# Side-chain substitutions in a minibinder against cyclic pyranopterin monophosphate synthase

The target is bacterial cyclic pyranopterin monophosphate synthase: MKKNLSHINETGKAEMVDVGSKPDQYRQATASGIIRLSPETIQLIVRNQIKKGDVLTVAEIAGIQAAKQTPNLIPLCHTLLLNKVKIETSIIKSGVEVTSIVKSQGKTGVEMEALMGVSVALLTVYDMCKSVDKNMVIGQVKLVEKTKKDI

The starting design is a 73-residue minibinder: GVEEFERAGEEIARRPATLEESQRARVEFYDRYLAALSAAGDDEEELEALTRAQRKVQRHRRANLERILREQQ

Predicted starting complex, target first:
């Protein structure tokens, strides 16, 4: 028996899922990802010696803005009011790790917002460092946790 | 070890009273952290523990920085 996907109607065409009958719930998602950087680039970041500015702070801001813009960029995502968007950068041995926590009260989950925030924060690190690091790799972008809870 | 790193890092994070002191503390902390990461080599458990400690210390540093900024308004 063929399983129907939630974004595909019975005629096989993509459409946004109708969620109007679902109750509102507290929703949270956490995502993470990594950009690999050279040790020299990491030194420049932590000493605030990248000419475009404070890499970690700018990436966190960019991730927050991107999470809020998610329905404008991912065609089938519903527009949501986000209660919290937290983007946190951390230095790790191989580069920078970005984590996100997104919370809302609504009818659909916020996993795409969490993933978008991480992804754009990582792209921002890439953009700010590309003149000094020629071997950067963004990877391991993943959903860490998704929860929902009755109001 | 990781416990000593975290203790020293938390002291560094709480010390600043001005914006300039906060900036210097950030650099001092990262110098210690990067040295600890280098010393850990390929020990994945130690690297993960150091990363967790660094996140905790950075949250404390950010909270102290927010306090400093509010007091200067």
């Amino acid at each position: 028996m063929k399983k129907n996907l939630s974004h595909i109607n019975e005629t096989g065409k993509a459409e946004m899922v109708d969620v109007g009958s679902k109750p509102d719930q507290y929703r949270q998602a956490t995502a993470s990802g990594i950009i690999r950087l050279s040790p020299e680039t990491i030194q420049l970041i932590v000493r605030n010696q990248i000419k475009k500015g404070d890499v970690l702070t700018v990436a966190e801001i960019a991730g927050i803005q991107a999470a809020k813009q998610t329905p404008n960029l991912i065609p089938l995502c519903h527009t949501l009011l986000l209660n919290k968007v937290k983007i946190e950068t951390s230095i790790i041995k191989s580069g920078v790790e970005v984590t996100s926590i997104v919370k809302s009260q609504g009818k659909t989950g916020v996993e795409m917002e969490a993933l978008m925030g991480v992804s754009v924060a990582l792209l921002t690190v890439y953009d700010m460092c590309k003149s000094v690091d020629k071997n950067m790799v963004i990877g391991q972008v993943k959903l860490v946790e998704k929860t929902k809870k009755d109001i | 070890g990781v416990e000593e790193f975290e203790r020293a890092g938390e002291e560094i994070a709480r010390r600043p009273a001005t914006l300039e002191e906060s900036q210097r503390a950030r650099v001092e902390f990262y110098d210690r952290y990067l040295a600890a990461l280098s010393a850990a080599g390929d020990d994945e458990e130690e690297l993960e523990a150091l990363t967790r400690a660094q996140r905790k210390v950075q949250r404390h540093r950010r909270a102290n920085l927010e306090r400093i900024l509010r007091e200067q308004q």

The site spans helices, strands and loops of the target. Its hydrophobic residues include I42, V46, L56 and I91, and its charged residues include R47, D54, E60, E88, K93 and E97. The binder faces this surface with helices 2 and 3 and the loop between them. All structures and outcomes here are computational predictions of the interface, not measurements. Each round alters the current lead, initially the starting design.

## 1. Q54L+R55L

On binder helix 3, Q54 rests against target S90 and hydrogen-bonds to the I91 backbone, while R55 hydrogen-bonds to target S90 and pairs with E97. In simulations of the complex, Q54L+R55L is predicted to bind far less favorably than the current lead. No reliable binding geometry emerges. Leucine side chains can make none of these polar bonds, a likely cause, although the two losses cannot be separated.

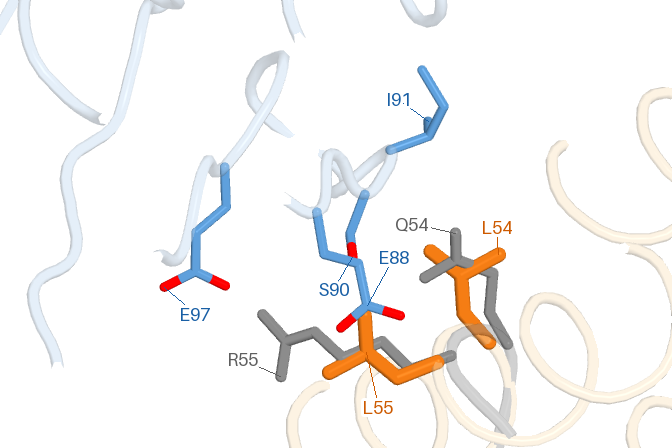
Q54L+R55L laid onto the earlier pose, with old side chains in gray, new ones in orange and target E88, S90, I91 and E97 in blue. Only one of the repeated predictions is pictured each time, with dashes for its possible hydrogen bonds; the text counts only contacts that most of the models share.

## 2. R26F+D31N

On binder helix 2, R26 and D31 form salt bridges with target D54 and R47, respectively. Given R26F+D31N, the model expects greatly diminished binding. It cannot place the variant with confidence, plausibly because two complementary charges disappear together.

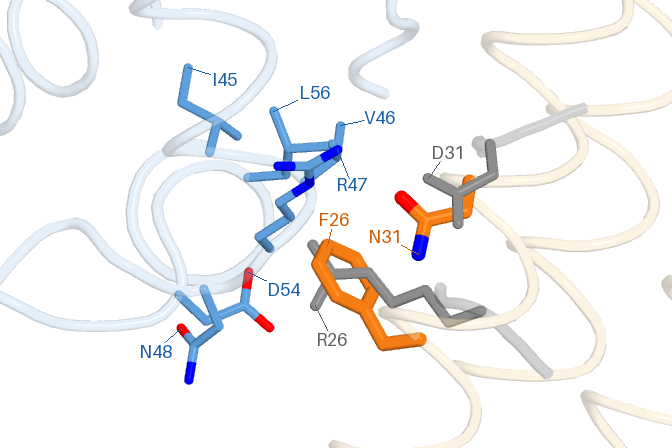
R26F+D31N beside target I45, V46, R47, N48, D54 and L56.

## 3. Y30L+L34V

Binder Y30 lies against target V46, L56 and I91, and binder L34 against target I42. If the binder carries Y30L+L34V, it is predicted to bind much less strongly. Its position becomes uncertain. Both replacements are hydrophobic but smaller, and may leave this patch poorly covered.

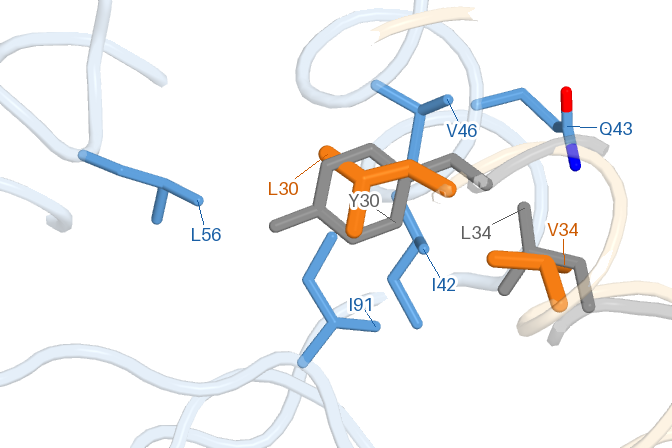
Y30L+L34V with target I42, Q43, V46, L56 and I91.

## 4. L34R

This substitution changes only the leucine that meets target I42. Versus the current lead, L34R is predicted to bind far worse. No dependable complex results. Arginine probably fares badly because it brings a positive charge to a hydrophobic surface near target R47.

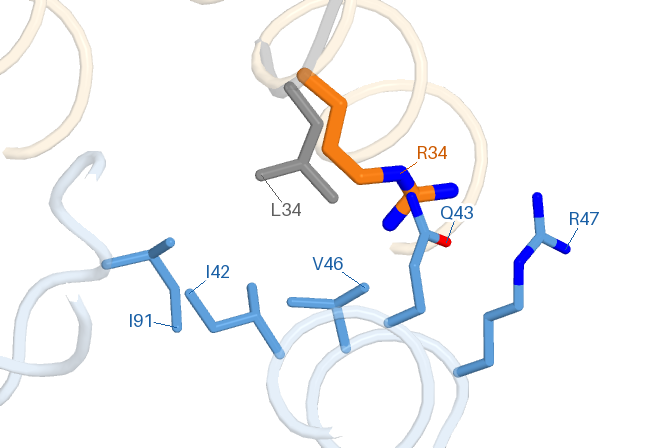
L34R laid onto the earlier pose, with target I42, Q43, V46, R47 and I91.

## 5. L65V

L65V shortens a residue on binder helix 3 that has no consistent target contact. Predicted affinity for the target improves. The valine also makes no lasting contact, but binder V27, on helix 2, now rests against target R47. A small adjustment between the helices is possible, although the contacts do not establish a cause. L65V is carried forward.

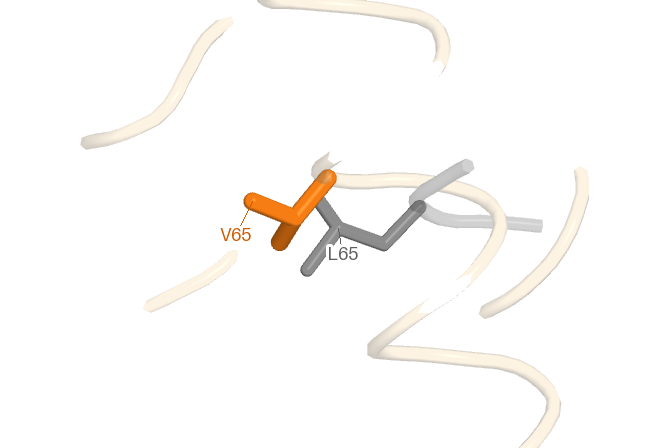
L65V, with no target residue near enough to be drawn.

## 6. Q54F+R62Q

In the current lead, Q54 lies against target S90 and I91 and bonds to the I91 backbone, while R62 forms a salt bridge with target E60. In simulations, Q54F+R62Q is computed to bind far less favorably. The binder's placement is unresolved. Loss of the backbone bond, the charge pair or both could be responsible.

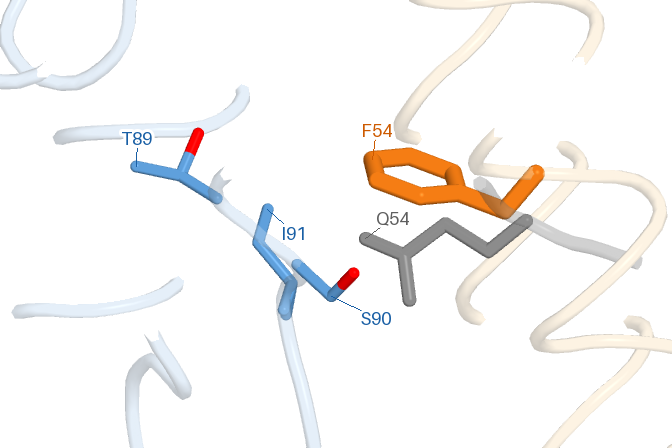
Q54F, one substitution of the pair, with target T89, S90 and I91.

## 7. Q54F

Here binder R62 stays, and only the glutamine bonded to target I91 changes. Given Q54F, the model expects sharply diminished binding. Again it finds no trustworthy arrangement, so Q54F alone suffices for a large loss. The ring presumably crowds the target strand while offering its backbone no hydrogen bond.

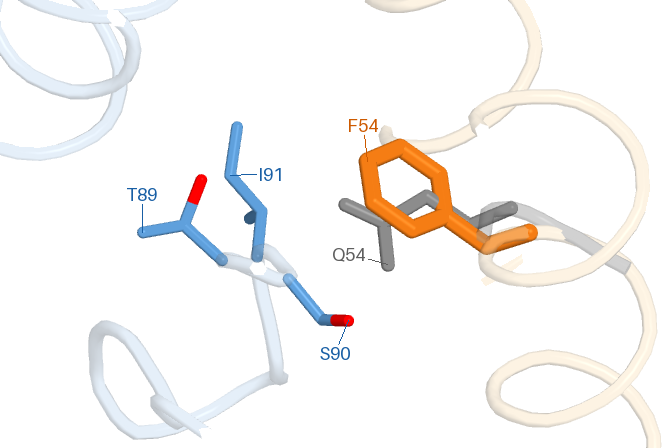
Q54F alone, with target T89, S90 and I91.

## 8. L34R+L37G

Binder L34 contacts target I42, while L37, further along helix 2, only grazes target I92 and K93. With L34R+L37G, the binder is expected to bind much less strongly. The complex is poorly defined. Glycine may destabilize the helix, but L34R is already damaging alone, so the cost of L37G is unknown.

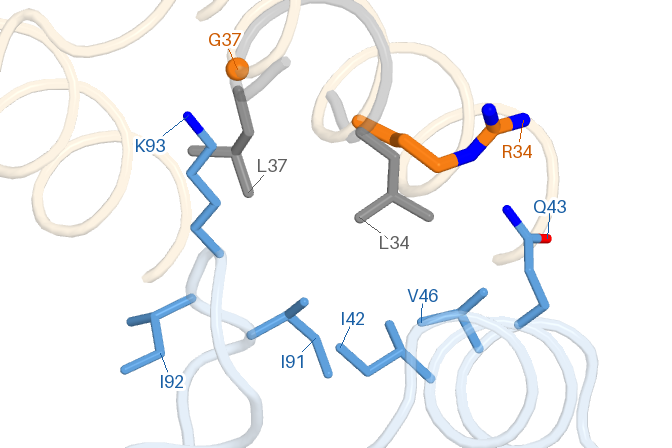
L34R+L37G laid onto the earlier pose, with target I42, Q43, V46, I91, I92 and K93.

## 9. D31I+R55N

Binder D31 pairs with target R47, and binder R55 engages target S90 and E97. Versus the current lead, D31I+R55N is computed to bind far worse. Its contacts cannot be assigned reliably. Isoleucine cannot form a salt bridge and asparagine lacks arginine's reach, either of which may matter.

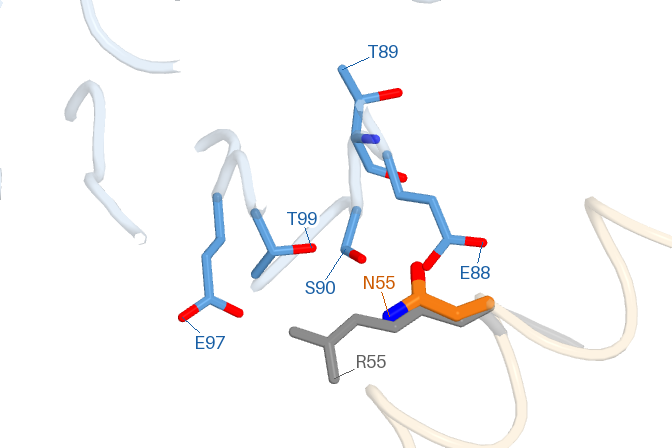
R55N laid onto the earlier pose, with target E88, T89, S90, E97 and T99.

## 10. Q54W

Q54W puts tryptophan in place of the glutamine lying against target S90 and I91. Predicted affinity falls steeply, and no convincing bound arrangement remains. Tryptophan can donate a hydrogen bond, but its large, rigid ring probably cannot reproduce glutamine's approach to the backbone.

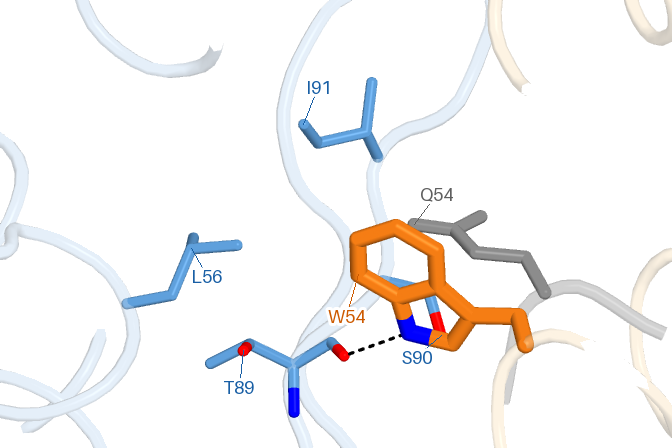
Q54W with target L56, T89, S90 and I91.

## 11. T51Y+R62M

On binder helix 3, T51 brushes target S90, I92 and E97, and R62 pairs with target E60. In simulations, T51Y+R62M is predicted to bind less favorably than the current lead. The tyrosine settles against target I92 and hydrogen-bonds to the K93 backbone, whereas the methionine only skims target T57 and E60. The lost salt bridge may outweigh the added contacts, though neither substitution is tested alone.

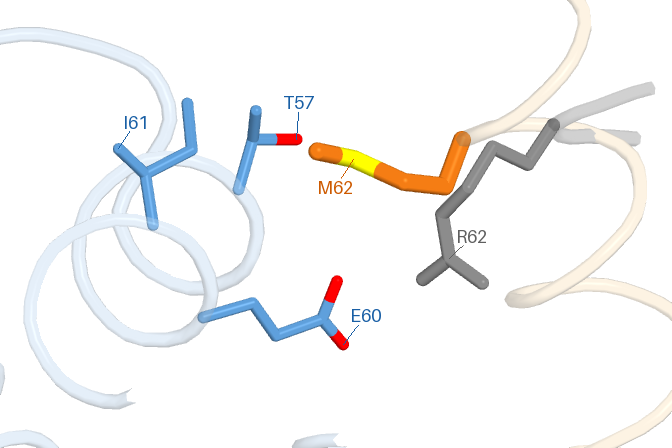
R62M with target T57, E60 and I61.

## 12. Y33E

Y33, on binder helix 2, both covers target I91 and hydrogen-bonds to its backbone. Given Y33E, the model expects greatly diminished binding. The variant has no well-defined position. Glutamate is probably too short to preserve the bond, and it puts a charge where a ring met a hydrophobic side chain.

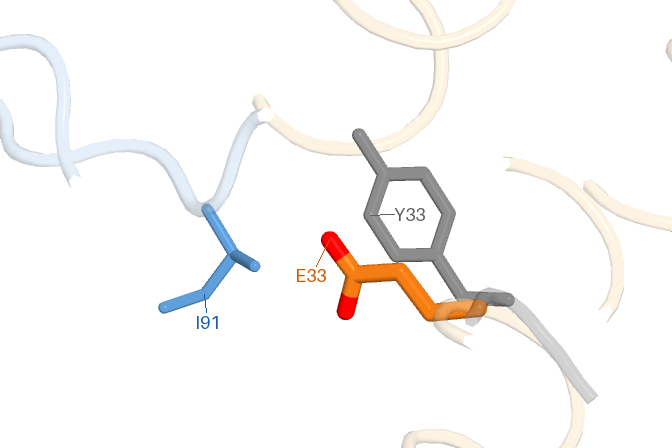
Y33E laid onto the earlier pose, with target I91.

## 13. E66Q

E66, on binder helix 3, has no persistent target contact. If the binder carries E66Q, it is predicted to bind about as strongly as before. The glutamine likewise finds no steady partner, which probably explains the tolerance. Elsewhere, binder R26 gains a hydrogen bond to the backbone of target I45 without evident benefit. E66Q is not retained.

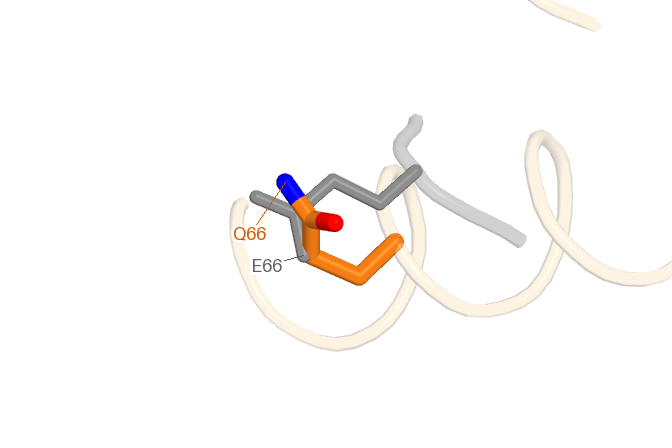
E66Q, with no target residue near enough to be drawn.

## 14. Q54W+E66Q

This pair changes binder Q54, bonded to target I91, and binder E66, which has no regular partner. Versus the current lead, Q54W+E66Q is predicted to bind far worse. No credible complex appears. The single substitutions point to Q54W as the cause, with E66Q providing no rescue.

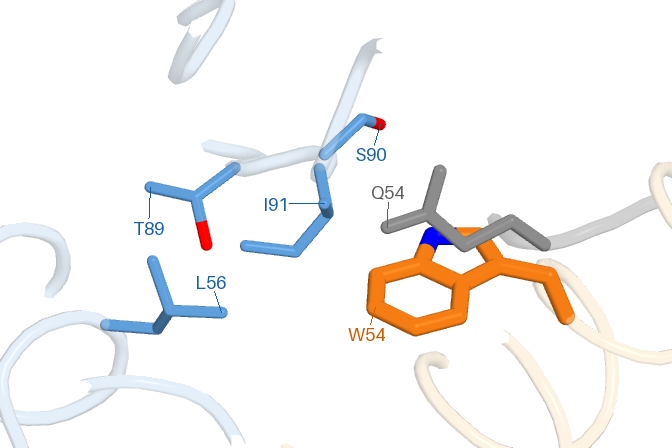
Q54W, one substitution of the pair, with target L56, T89, S90 and I91.

## 15. L37V+R55L

L37V+R55L alters a leucine lightly touching target I92 and K93 and the arginine bonded to target S90 and E97. Computed affinity drops sharply, and the binding geometry is uncertain. Each variant replacing binder R55 has fared badly, suggesting that its long polar side chain matters, but each also carries a second substitution.

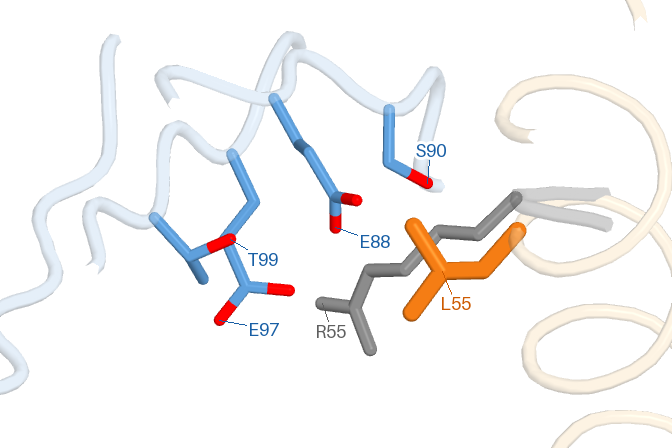
R55L with target E88, S90, E97 and T99.

## 16. Y30F+R61H

In the current lead, Y30 contacts target V46 and I91, while R61 on helix 3 has no stable target partner. In simulations, Y30F+R61H is predicted to bind far more favorably. Binder F30 meets target L56 as well as V46 and I91, and binder H61 hydrogen-bonds to target D54. Binder Q58 gains hydrogen bonds to target T57 and E60 and lies against the latter. Binder R55 loses its salt bridge with target E97, while a close approach of like charges, binder R59 and target K86, also disappears.

Removing the hydroxyl may suit the ring to its hydrophobic surroundings, and the compact histidine may let helix 3 sit better. The credit cannot be divided, and both substitutions join L65V in the current lead.

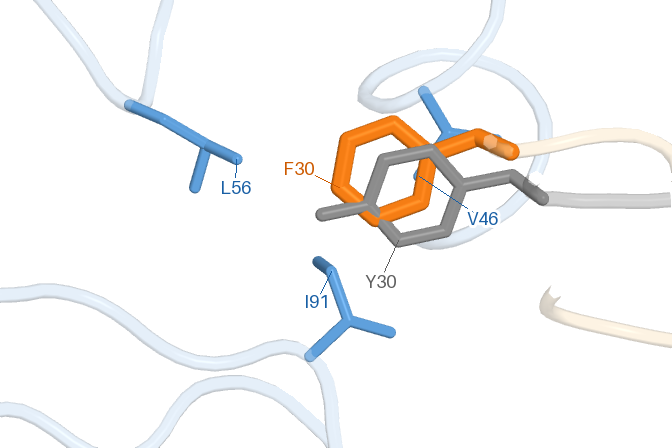
Y30F with target V46, L56 and I91.

## 17. D42H

Binder loop residue D42 forms a salt bridge with target K93 in the starting design, but makes only glancing contact in the current lead. Given D42H, the model expects greatly diminished binding. It offers no reliable placement. So slight a contact does not explain the loss; longer-range attraction or loop shape may be involved.

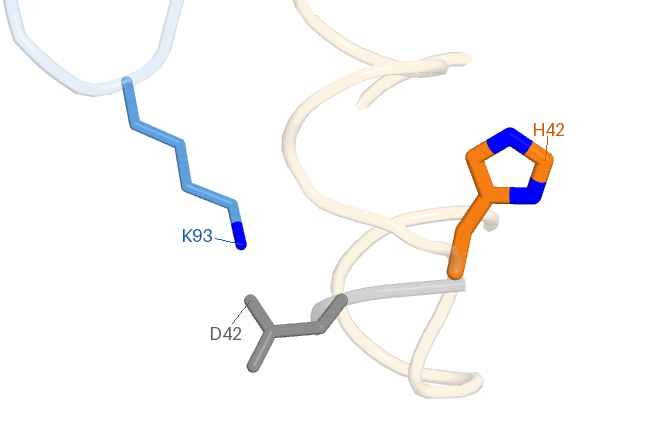
D42H laid onto the earlier pose, with target K93.

## 18. F30I+R62K

Binder F30 covers target V46, L56 and I91. Binder R62 lies along target T57 and E60, pairing with E60 and bonding to the I87 backbone. With F30I+R62K, the binder is predicted to bind much less strongly. The complex is unresolved. Hydrophobicity and charge are conserved, so the ring's shape, arginine's reach and bonding geometry, or both appear to matter.

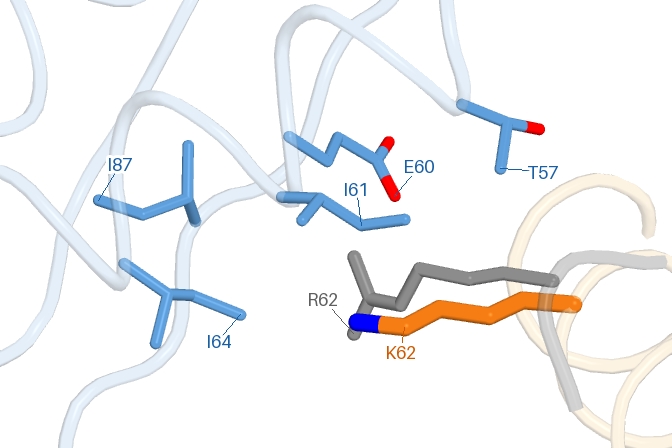
R62K with target T57, E60, I61, I64 and I87.

## 19. Q58K

Binder Q58 rests against target L56 and E60 and hydrogen-bonds to T57 and E60. Versus the current lead, Q58K is predicted to bind far worse. The lysine forms salt bridges with target E60 and E88 and bonds to the side chain and backbone of T89, while binder L34 gains contact with target I42 and Q43. However, binder F30, H61 and R62 lose their contacts with target L56, D54 and T57, respectively. The new bonds seem to draw the binder away from a better overall fit.

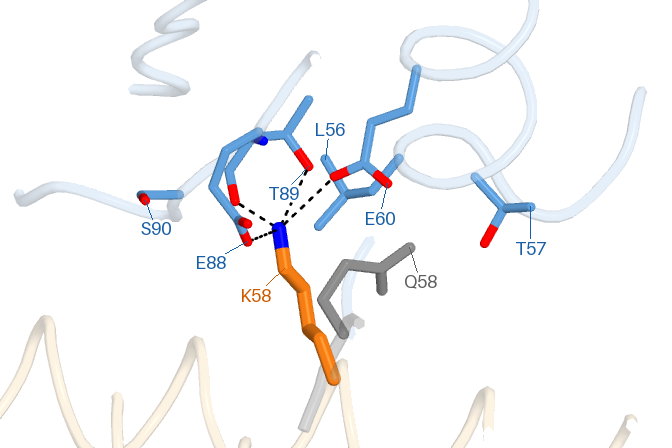
Q58K with target L56, T57, E60, E88, T89 and S90.

## The resulting design and its interface

The best design carries Y30F+R61H+L65V and is predicted to bind far better than the start, with a confidently modelled interface: GVEEFERAGEEIARRPATLEESQRARVEFFDRYLAALSAAGDDEEELEALTRAQRKVQRHHRANVERILREQQ

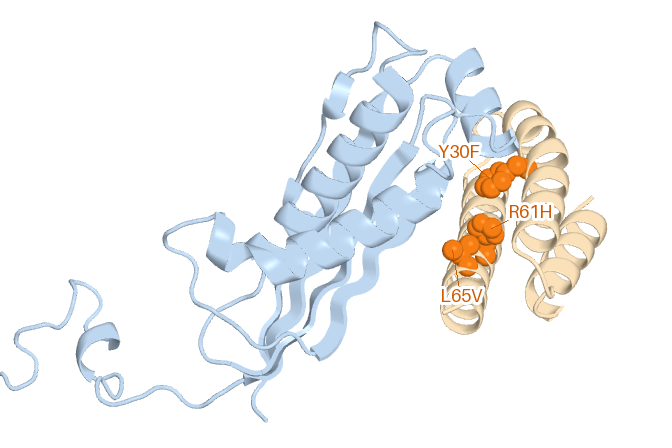
The final complex, with the target in pale blue, the binder in pale orange and side chains that differ from the start as orange spheres.

The predictions favor a binder that covers the target's hydrophobic patch and bonds to the adjoining backbone. An aromatic residue at binder position 30, best as phenylalanine accompanied by H61, covers target V46, L56 and I91. Binder Y33 and Q54 supply hydrogen bonds to the backbone of target I91.

Around this center, the favored binder has R26 and H61 facing target D54, D31 facing target R47, R55 and R59 facing target S90 and E88, and neutral Q58 with R62 facing target T57 and E60. It also keeps leucine at 34, aspartate at 42 and valine at 65, although direct contacts say little about why.

The predictions argue against bulky rings at binder position 54, glutamate at 33, arginine at 34, histidine at 42 and lysine at 58. Less directly, they disfavor aliphatic residues at 30 and removal of the surrounding charges. Added salt bridges appear to be a poor trade when they displace contacts elsewhere in the site.